Engineer: The target is a DUF1488 domain-containing protein from the Rhizobium/Agrobacterium group: MTVSFPNAARSYDETKQRIRFLGHDGMFEVKFFLNIEALGLDRPVRDLSEADYLKAFDAMRAKILKVAERLYKSRGGNAVNLESSDF

The starting binder is a nanobody, numbered sequentially along its chain: QVQLQESGGGLVQAGGSLRLSCTVSGRTLLMSILGWFRQAAGKGREFVAAMRWALGSTYHTDSVKGRFTISKDSAKNTMYLQMNSLKPEDTAVYYCAHGSLLYISDFRDHVSNWGQGTQVTVSS

Predicted starting complex, target first:
Amino acid sequence: MTVSFPNAARSYDETKQRIRFLGHDGMFEVKFFLNIEALGLDRPVRDLSEADYLKAFDAMRAKILKVAERLYKSRGGNAVNLESSDF
Amino acid sequence: QVQLQESGGGLVQAGGSLRLSCTVSGRTLLMSILGWFRQAAGKGREFVAAMRWALGSTYHTDSVKGRFTISKDSAKNTMYLQMNSLKPEDTAVYYCAHGSLLYISDFRDHVSNWGQGTQVTVSS
Repeated sequence: MTVSFPNAARSYDETKQRIRFLGHDGMFEVKFFLNIEALGLDRPVRDLSEADYLKAFDAMRAKILKVAERLYKSRGGNAVNLESSDF
Repeated sequence: QVQLQESGGGLVQAGGSLRLSCTVSGRTLLMSILGWFRQAAGKGREFVAAMRWALGSTYHTDSVKGRFTISKDSAKNTMYLQMNSLKPEDTAVYYCAHGSLLYISDFRDHVSNWGQGTQVTVSS
């Protein structure tokens, strides 16, 4: 099982407090979900916005994708959750 | 909760060198910033240097740029501050510090937790 991330798209789900992104195992699409608590952002003087979370994701993309690949290899499936304990 | 323990402080002659260590225990997060502050007697705590822990990118205050270097050993979960060409005005208690922030520039004002500090004394 080998996953790649040719599509850099990601989206923030405010209701579920997570960021969705996609990988591919050959022709199969694999969904990944990063719990925003894994980013671990301290409270600033203002509330954090969607743009802030996406900026944090983009800044850490290489690290996030490496963990995502590791979890996919060990768990498989078509949907993989990344939580703070995975980092 | 991240916990921080400094070591390596001491007495050194002007022009000399010291290396401070900060052992990091507990769980760092993706956006963790680790850094060094210092506090001279009767003064406020001032920023010295910081590192985005996951990425290794670094930032130094102007007064120590070129003389101090922040680094890490990921295998040992240890951050270092290499201090060269020390001056009497570098005399201070040096603190390891942690925050988890989107922007490293905010770290100067938004430290989440501190180490106990280690004394550095530079004699002339």

Analyst: All structures and binding effects here are computed by a model rather than measured.

Engineer: Binder L101, in CDR3, rests against target D42. Is the L101→F variant better, worse or the same for binding?

Analyst: Better, by prediction, so it becomes the baseline. F101 keeps D42 and also reaches target V45. The larger ring probably covers more of this loop's nonpolar surface.

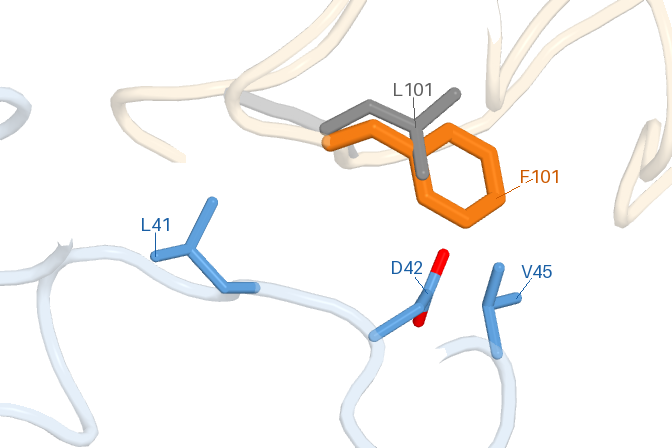
L101→F beside target L41, D42 and V45, with the old side chain gray, the new one orange and target residues blue. Each close-up shows one of several predicted models, with close polar atoms joined by dashes; a bond that most other predictions lack is treated as absent in the text.

Engineer: Binder A54 in CDR2 grazes target M60 and K63, G99 in CDR3 grazes target D42, and F101 contacts D42 and V45. A54→H, G99→T and F101→V: keep or toss?

Analyst: Toss; predicted binding worsens. H54 still only grazes, T99 has no lasting contact, and V101 holds only target V45. Losing the ring may matter, but the substitutions aren't separable.

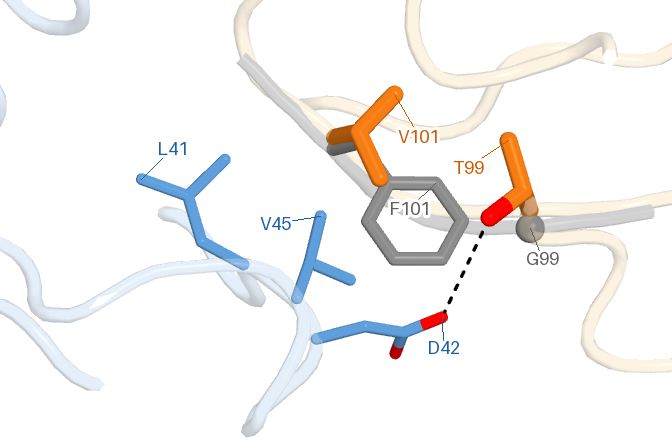
F101→V and G99→T near target L41, D42 and V45.

Engineer: Binder L30, in CDR1, nestles against target L39, M60, I64 and F87, while L55 in CDR2 touches M60. Would dropping L30→I with L55→F mean missing a better binder?

Analyst: No, drop it; predicted binding declines sharply, and the model cannot place the binder reliably. Both residues stay hydrophobic, so shape may be the problem at either position.

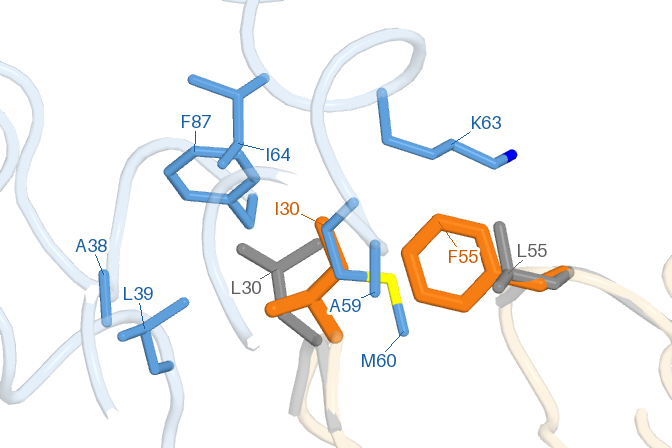
L30→I and L55→F laid onto the baseline's pose, near target L39, M60, I64 and F87.

Engineer: Binder R27 in CDR1 hydrogen-bonds to the backbone of target S84 and F87, and L55 touches target M60. S100 in CDR3 bonds to target G40 and D42. Do R27→K, L55→I and S100→G push affinity up or down?

Analyst: Up, in the model, and all three carry forward. K27 keeps the F87 bond, I55 keeps M60, and G100 keeps its backbone bonds to D42 but loses G40. Binder L30 gains target A38, including a backbone hydrogen bond, and K63. Glycine may let the loops settle closer, though its effect isn't isolated.

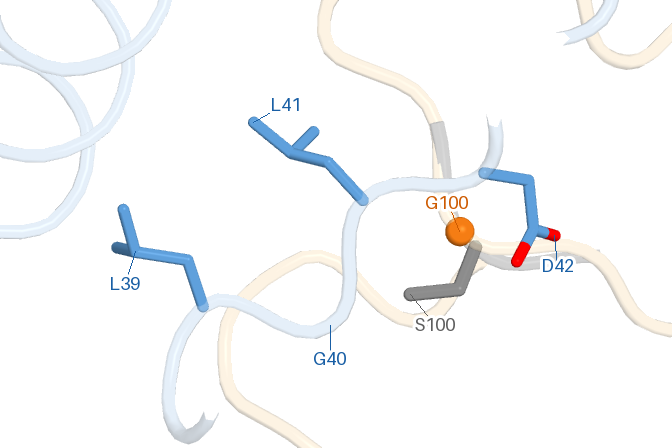
S100→G beside target L39, G40, L41 and D42.

Engineer: Binder K27 bonds to the backbone of target F87. Tell me whether reverting it, K27→R, affects binding.

Analyst: It doesn't appear to in the prediction, so K27 stays. Arginine gives up that bond and leans on target S84. Either long, positive side chain seems acceptable, suggesting the previous gain came from the other substitutions.

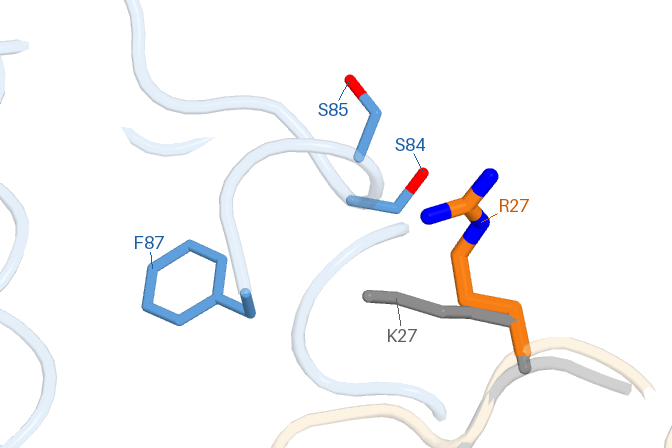
K27→R near target S84, S85 and F87.

Engineer: Binder S112, in CDR3, hydrogen-bonds to target D42. Would S112→H leave it binding any differently?

Analyst: No, essentially no differently as modelled, and S112 stays. Histidine makes no lasting target contact, so the serine's bond probably contributes little.

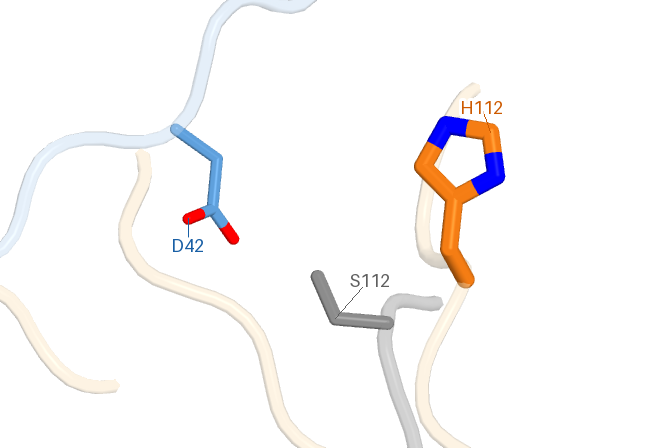
S112→H near target D42.

Engineer: Binder M31, in CDR1, bonds backbone to backbone with target L39 and fits against L39, L41, A56 and M60. In CDR3, G99 brushes target D42 and H110 touches target V45. Is M31→V with G99→R and H110→Y better, worse or the same?

Analyst: Far worse, by prediction, with no dependable binding arrangement. Valine might underfill methionine's hydrophobic site, or arginine might crowd the loop; the cause is unresolved.

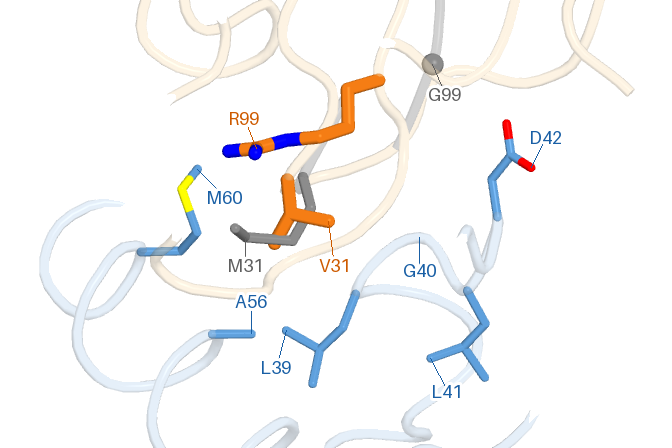
M31→V and G99→R near target L39, L41, D42, A56 and M60.

Engineer: Binder L29, in CDR1, lies against target G40 and S84. L29→V: keep or toss?

Analyst: Toss; computed binding worsens. V29 retains only G40, binder L30 loses target A38, and binder Y103 swaps its hydrogen bond from target K55 to D52. Leucine's extra reach probably helps seat CDR1.

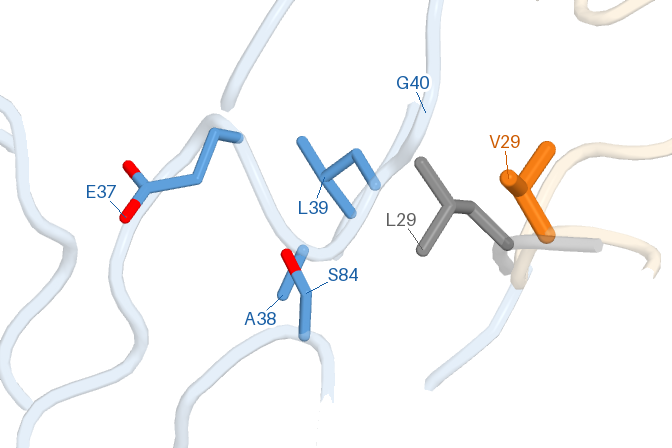
L29→V near target A38, G40 and S84.

Engineer: Binder L30 contacts target A38, L39, M60, K63, I64 and F87. R52 in CDR2 touches target M60, and Y103 in CDR3 bonds to target K55. Would I miss a better binder by dropping L30→R, R52→I and Y103→S?

Analyst: No; predicted binding falls steeply, and the binder's placement becomes uncertain. A charge in L30's largely hydrophobic site is a plausible cause, though the other substitutions may contribute.

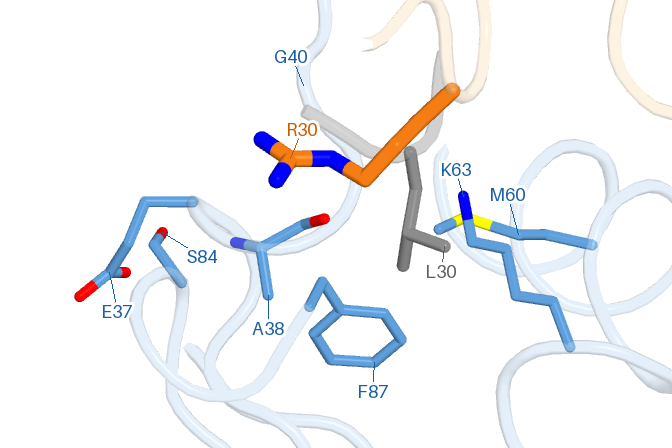
L30→R near target A38, M60, K63 and F87.

Engineer: In binder CDR3, G100's backbone bonds to target D42, L102 lies along target D52, K55 and A56, and H110 touches target V45. Do G100→N, L102→E and H110→R move affinity up or down?

Analyst: Far down, by prediction, and no trustworthy complex emerges. Glutamate would replace a nonpolar contact with negative charge near target D52, which may be unfavorable, but it isn't tested alone.

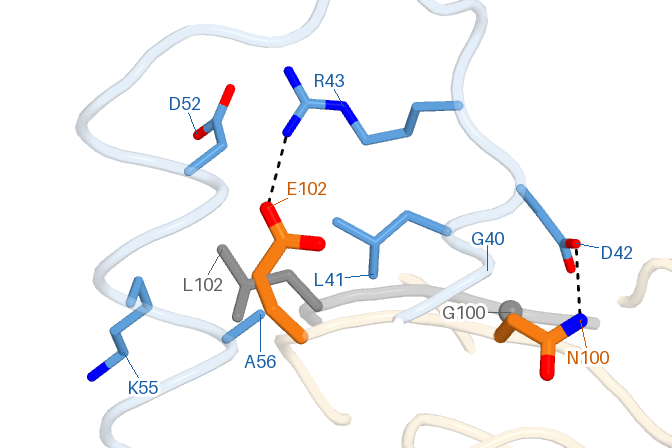
L102→E and G100→N near target D42, D52, K55 and A56.

Engineer: Back to binder M31, among target L39, L41, A56 and M60. Does M31→F alone affect binding?

Analyst: It seems to: modelled binding weakens greatly. F31 keeps those contacts and the backbone bond, even adding target A59, so the contacts don't explain the loss. Perhaps a rigid ring fits less comfortably than flexible methionine.

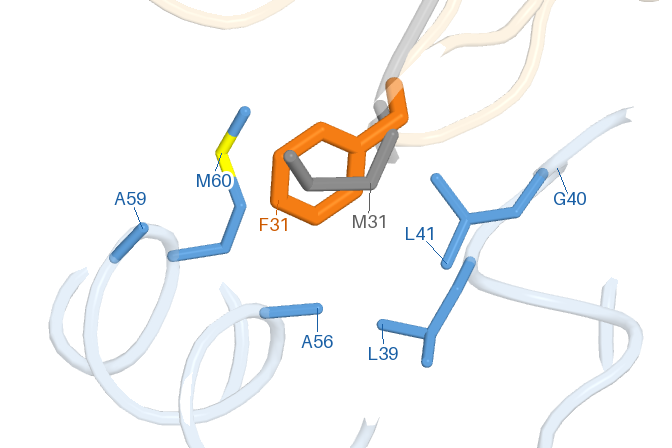
M31→F near target L39, L41, A56, A59 and M60.

Engineer: Binder T28, in CDR1, has no lasting target contact, and I55 touches target M60. Would T28→I with I55→L bind any differently?

Analyst: Yes, more strongly in the prediction, making this the baseline. I28 still makes no steady contact and L55 keeps M60. Binder A54 gains a backbone hydrogen bond to target K63, while L30 loses K63 and Y103 loses its bond to target K55. The loops may sit better, but neither substitution can claim the credit alone.

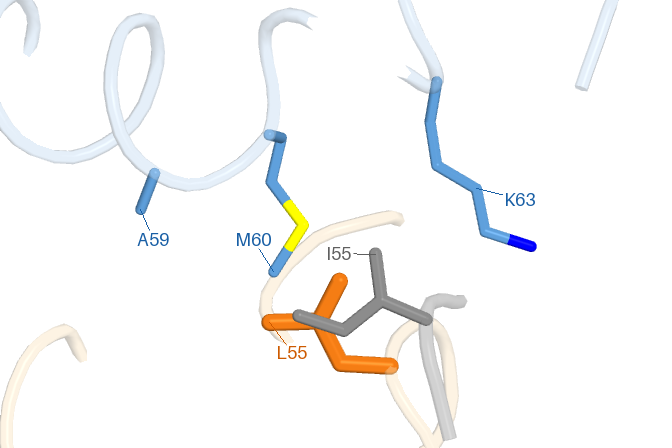
I55→L near target A59, M60 and K63.

Engineer: Binder L55 touches target M60, and Y103 now only skims target K55. Is L55→S with Y103→P better, worse or the same?

Analyst: Much worse, as computed. Neither new residue holds a target contact, and binder A54 loses its bond to target K63. Serine probably leaves M60 less covered, and proline may distort CDR3.

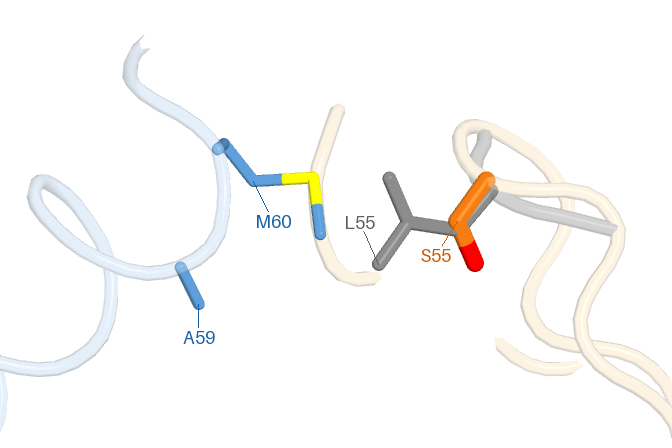
L55→S near target A59 and M60.

Engineer: Binder K27 bonds to target F87, and M31 sits among target L39, L41, A56 and M60. K27→T with M31→F: keep or toss?

Analyst: Toss; predicted binding worsens greatly. T27 loses contact, and although F31 keeps methionine's partners, the binder shifts. Its L30, R52 and F101 lose target A38, M60 and D42, respectively. M31→F was costly alone, so threonine's share is unclear.

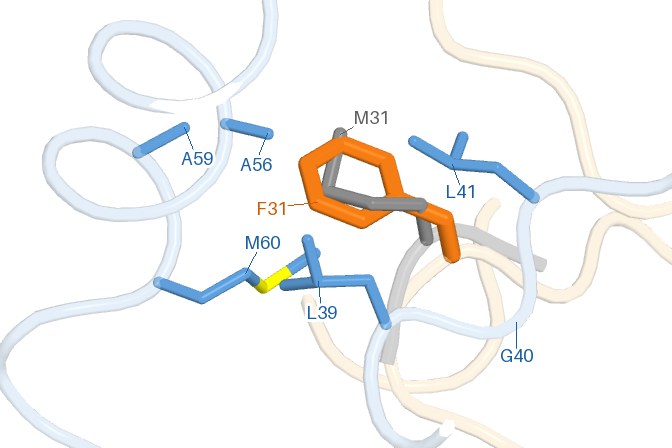
M31→F, from the paired variant, near target L39, L41, A56 and M60.

Engineer: Binder G100 hydrogen-bonds to target D42 through its backbone. If I drop G100→P, do I miss a better binder?

Analyst: No, drop it; expected binding declines sharply. P100 presses against target G40 and D42 and keeps the backbone-to-backbone bond, but the other D42 bond disappears. Proline has no amide hydrogen to donate, a likely explanation. Binder L29 and L30 also lose target A38.

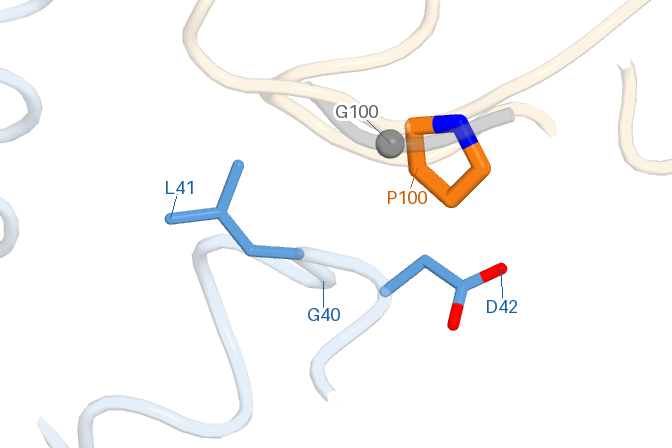
G100→P beside target G40, L41 and D42.

Engineer: With binder M31 still against target L39, L41, A56 and M60, does M31→W push affinity up or down?

Analyst: Steeply down, the model predicts, and it finds no convincing placement. Tryptophan is probably too bulky and rigid, consistent with phenylalanine's result.

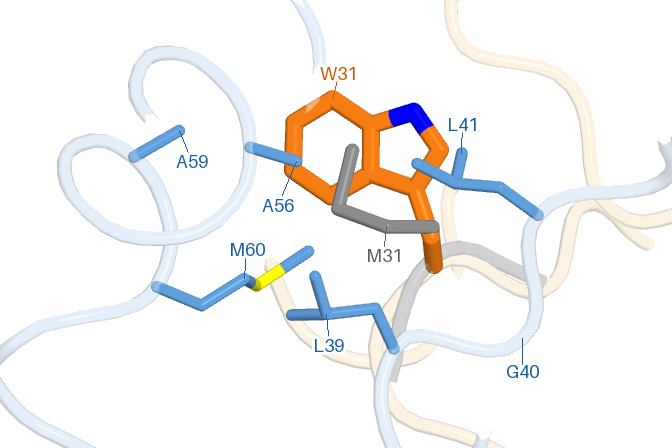
M31→W near target L39, L41, A56 and M60.

Engineer: Which design is best overall?

Analyst: The one carrying R27→K, T28→I, S100→G and L101→F, with L55 restored. It has a confidently modelled interface and is predicted to bind far better than the start: QVQLQESGGGLVQAGGSLRLSCTVSGKILLMSILGWFRQAAGKGREFVAAMRWALGSTYHTDSVKGRFTISKDSAKNTMYLQMNSLKPEDTAVYYCAHGGFLYISDFRDHVSNWGQGTQVTVSS

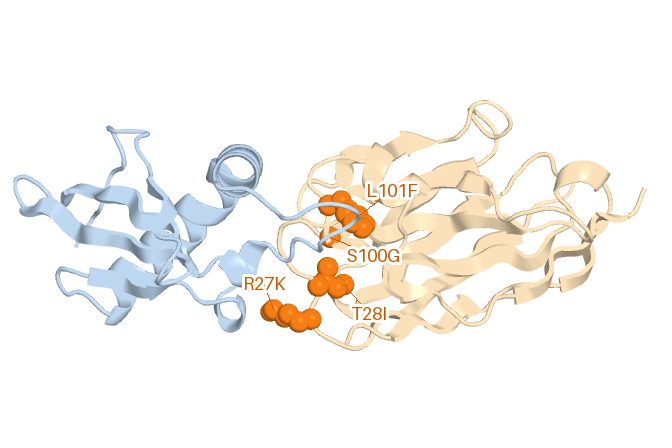
The final complex, target pale blue and binder pale orange, with side chains that differ from the start as orange spheres.

Engineer: What does this target want from a binder?

Analyst: The predictions favor well-fitted hydrophobic side chains against target L39, L41, A56, M60, I64 and F87. Binder L30 and M31 cover that surface and make backbone bonds to target A38 and L39. Beside them, position 29 prefers leucine to valine, and L55 adds nonpolar contact with target M60.

In the binder's CDR3, they favor a small residue at 100 whose backbone can bond to target D42, phenylalanine at 101 against that same loop, and, less certainly, leucine at 102 along the target's K55–A56 helix. Position 27 accepts lysine or arginine, and S112's hydrogen bond appears dispensable.

They disfavor aromatic rings at binder position 31 and proline at 100. Charges at 30 or 102 and serine at 55 also look risky, though those appear only alongside other substitutions.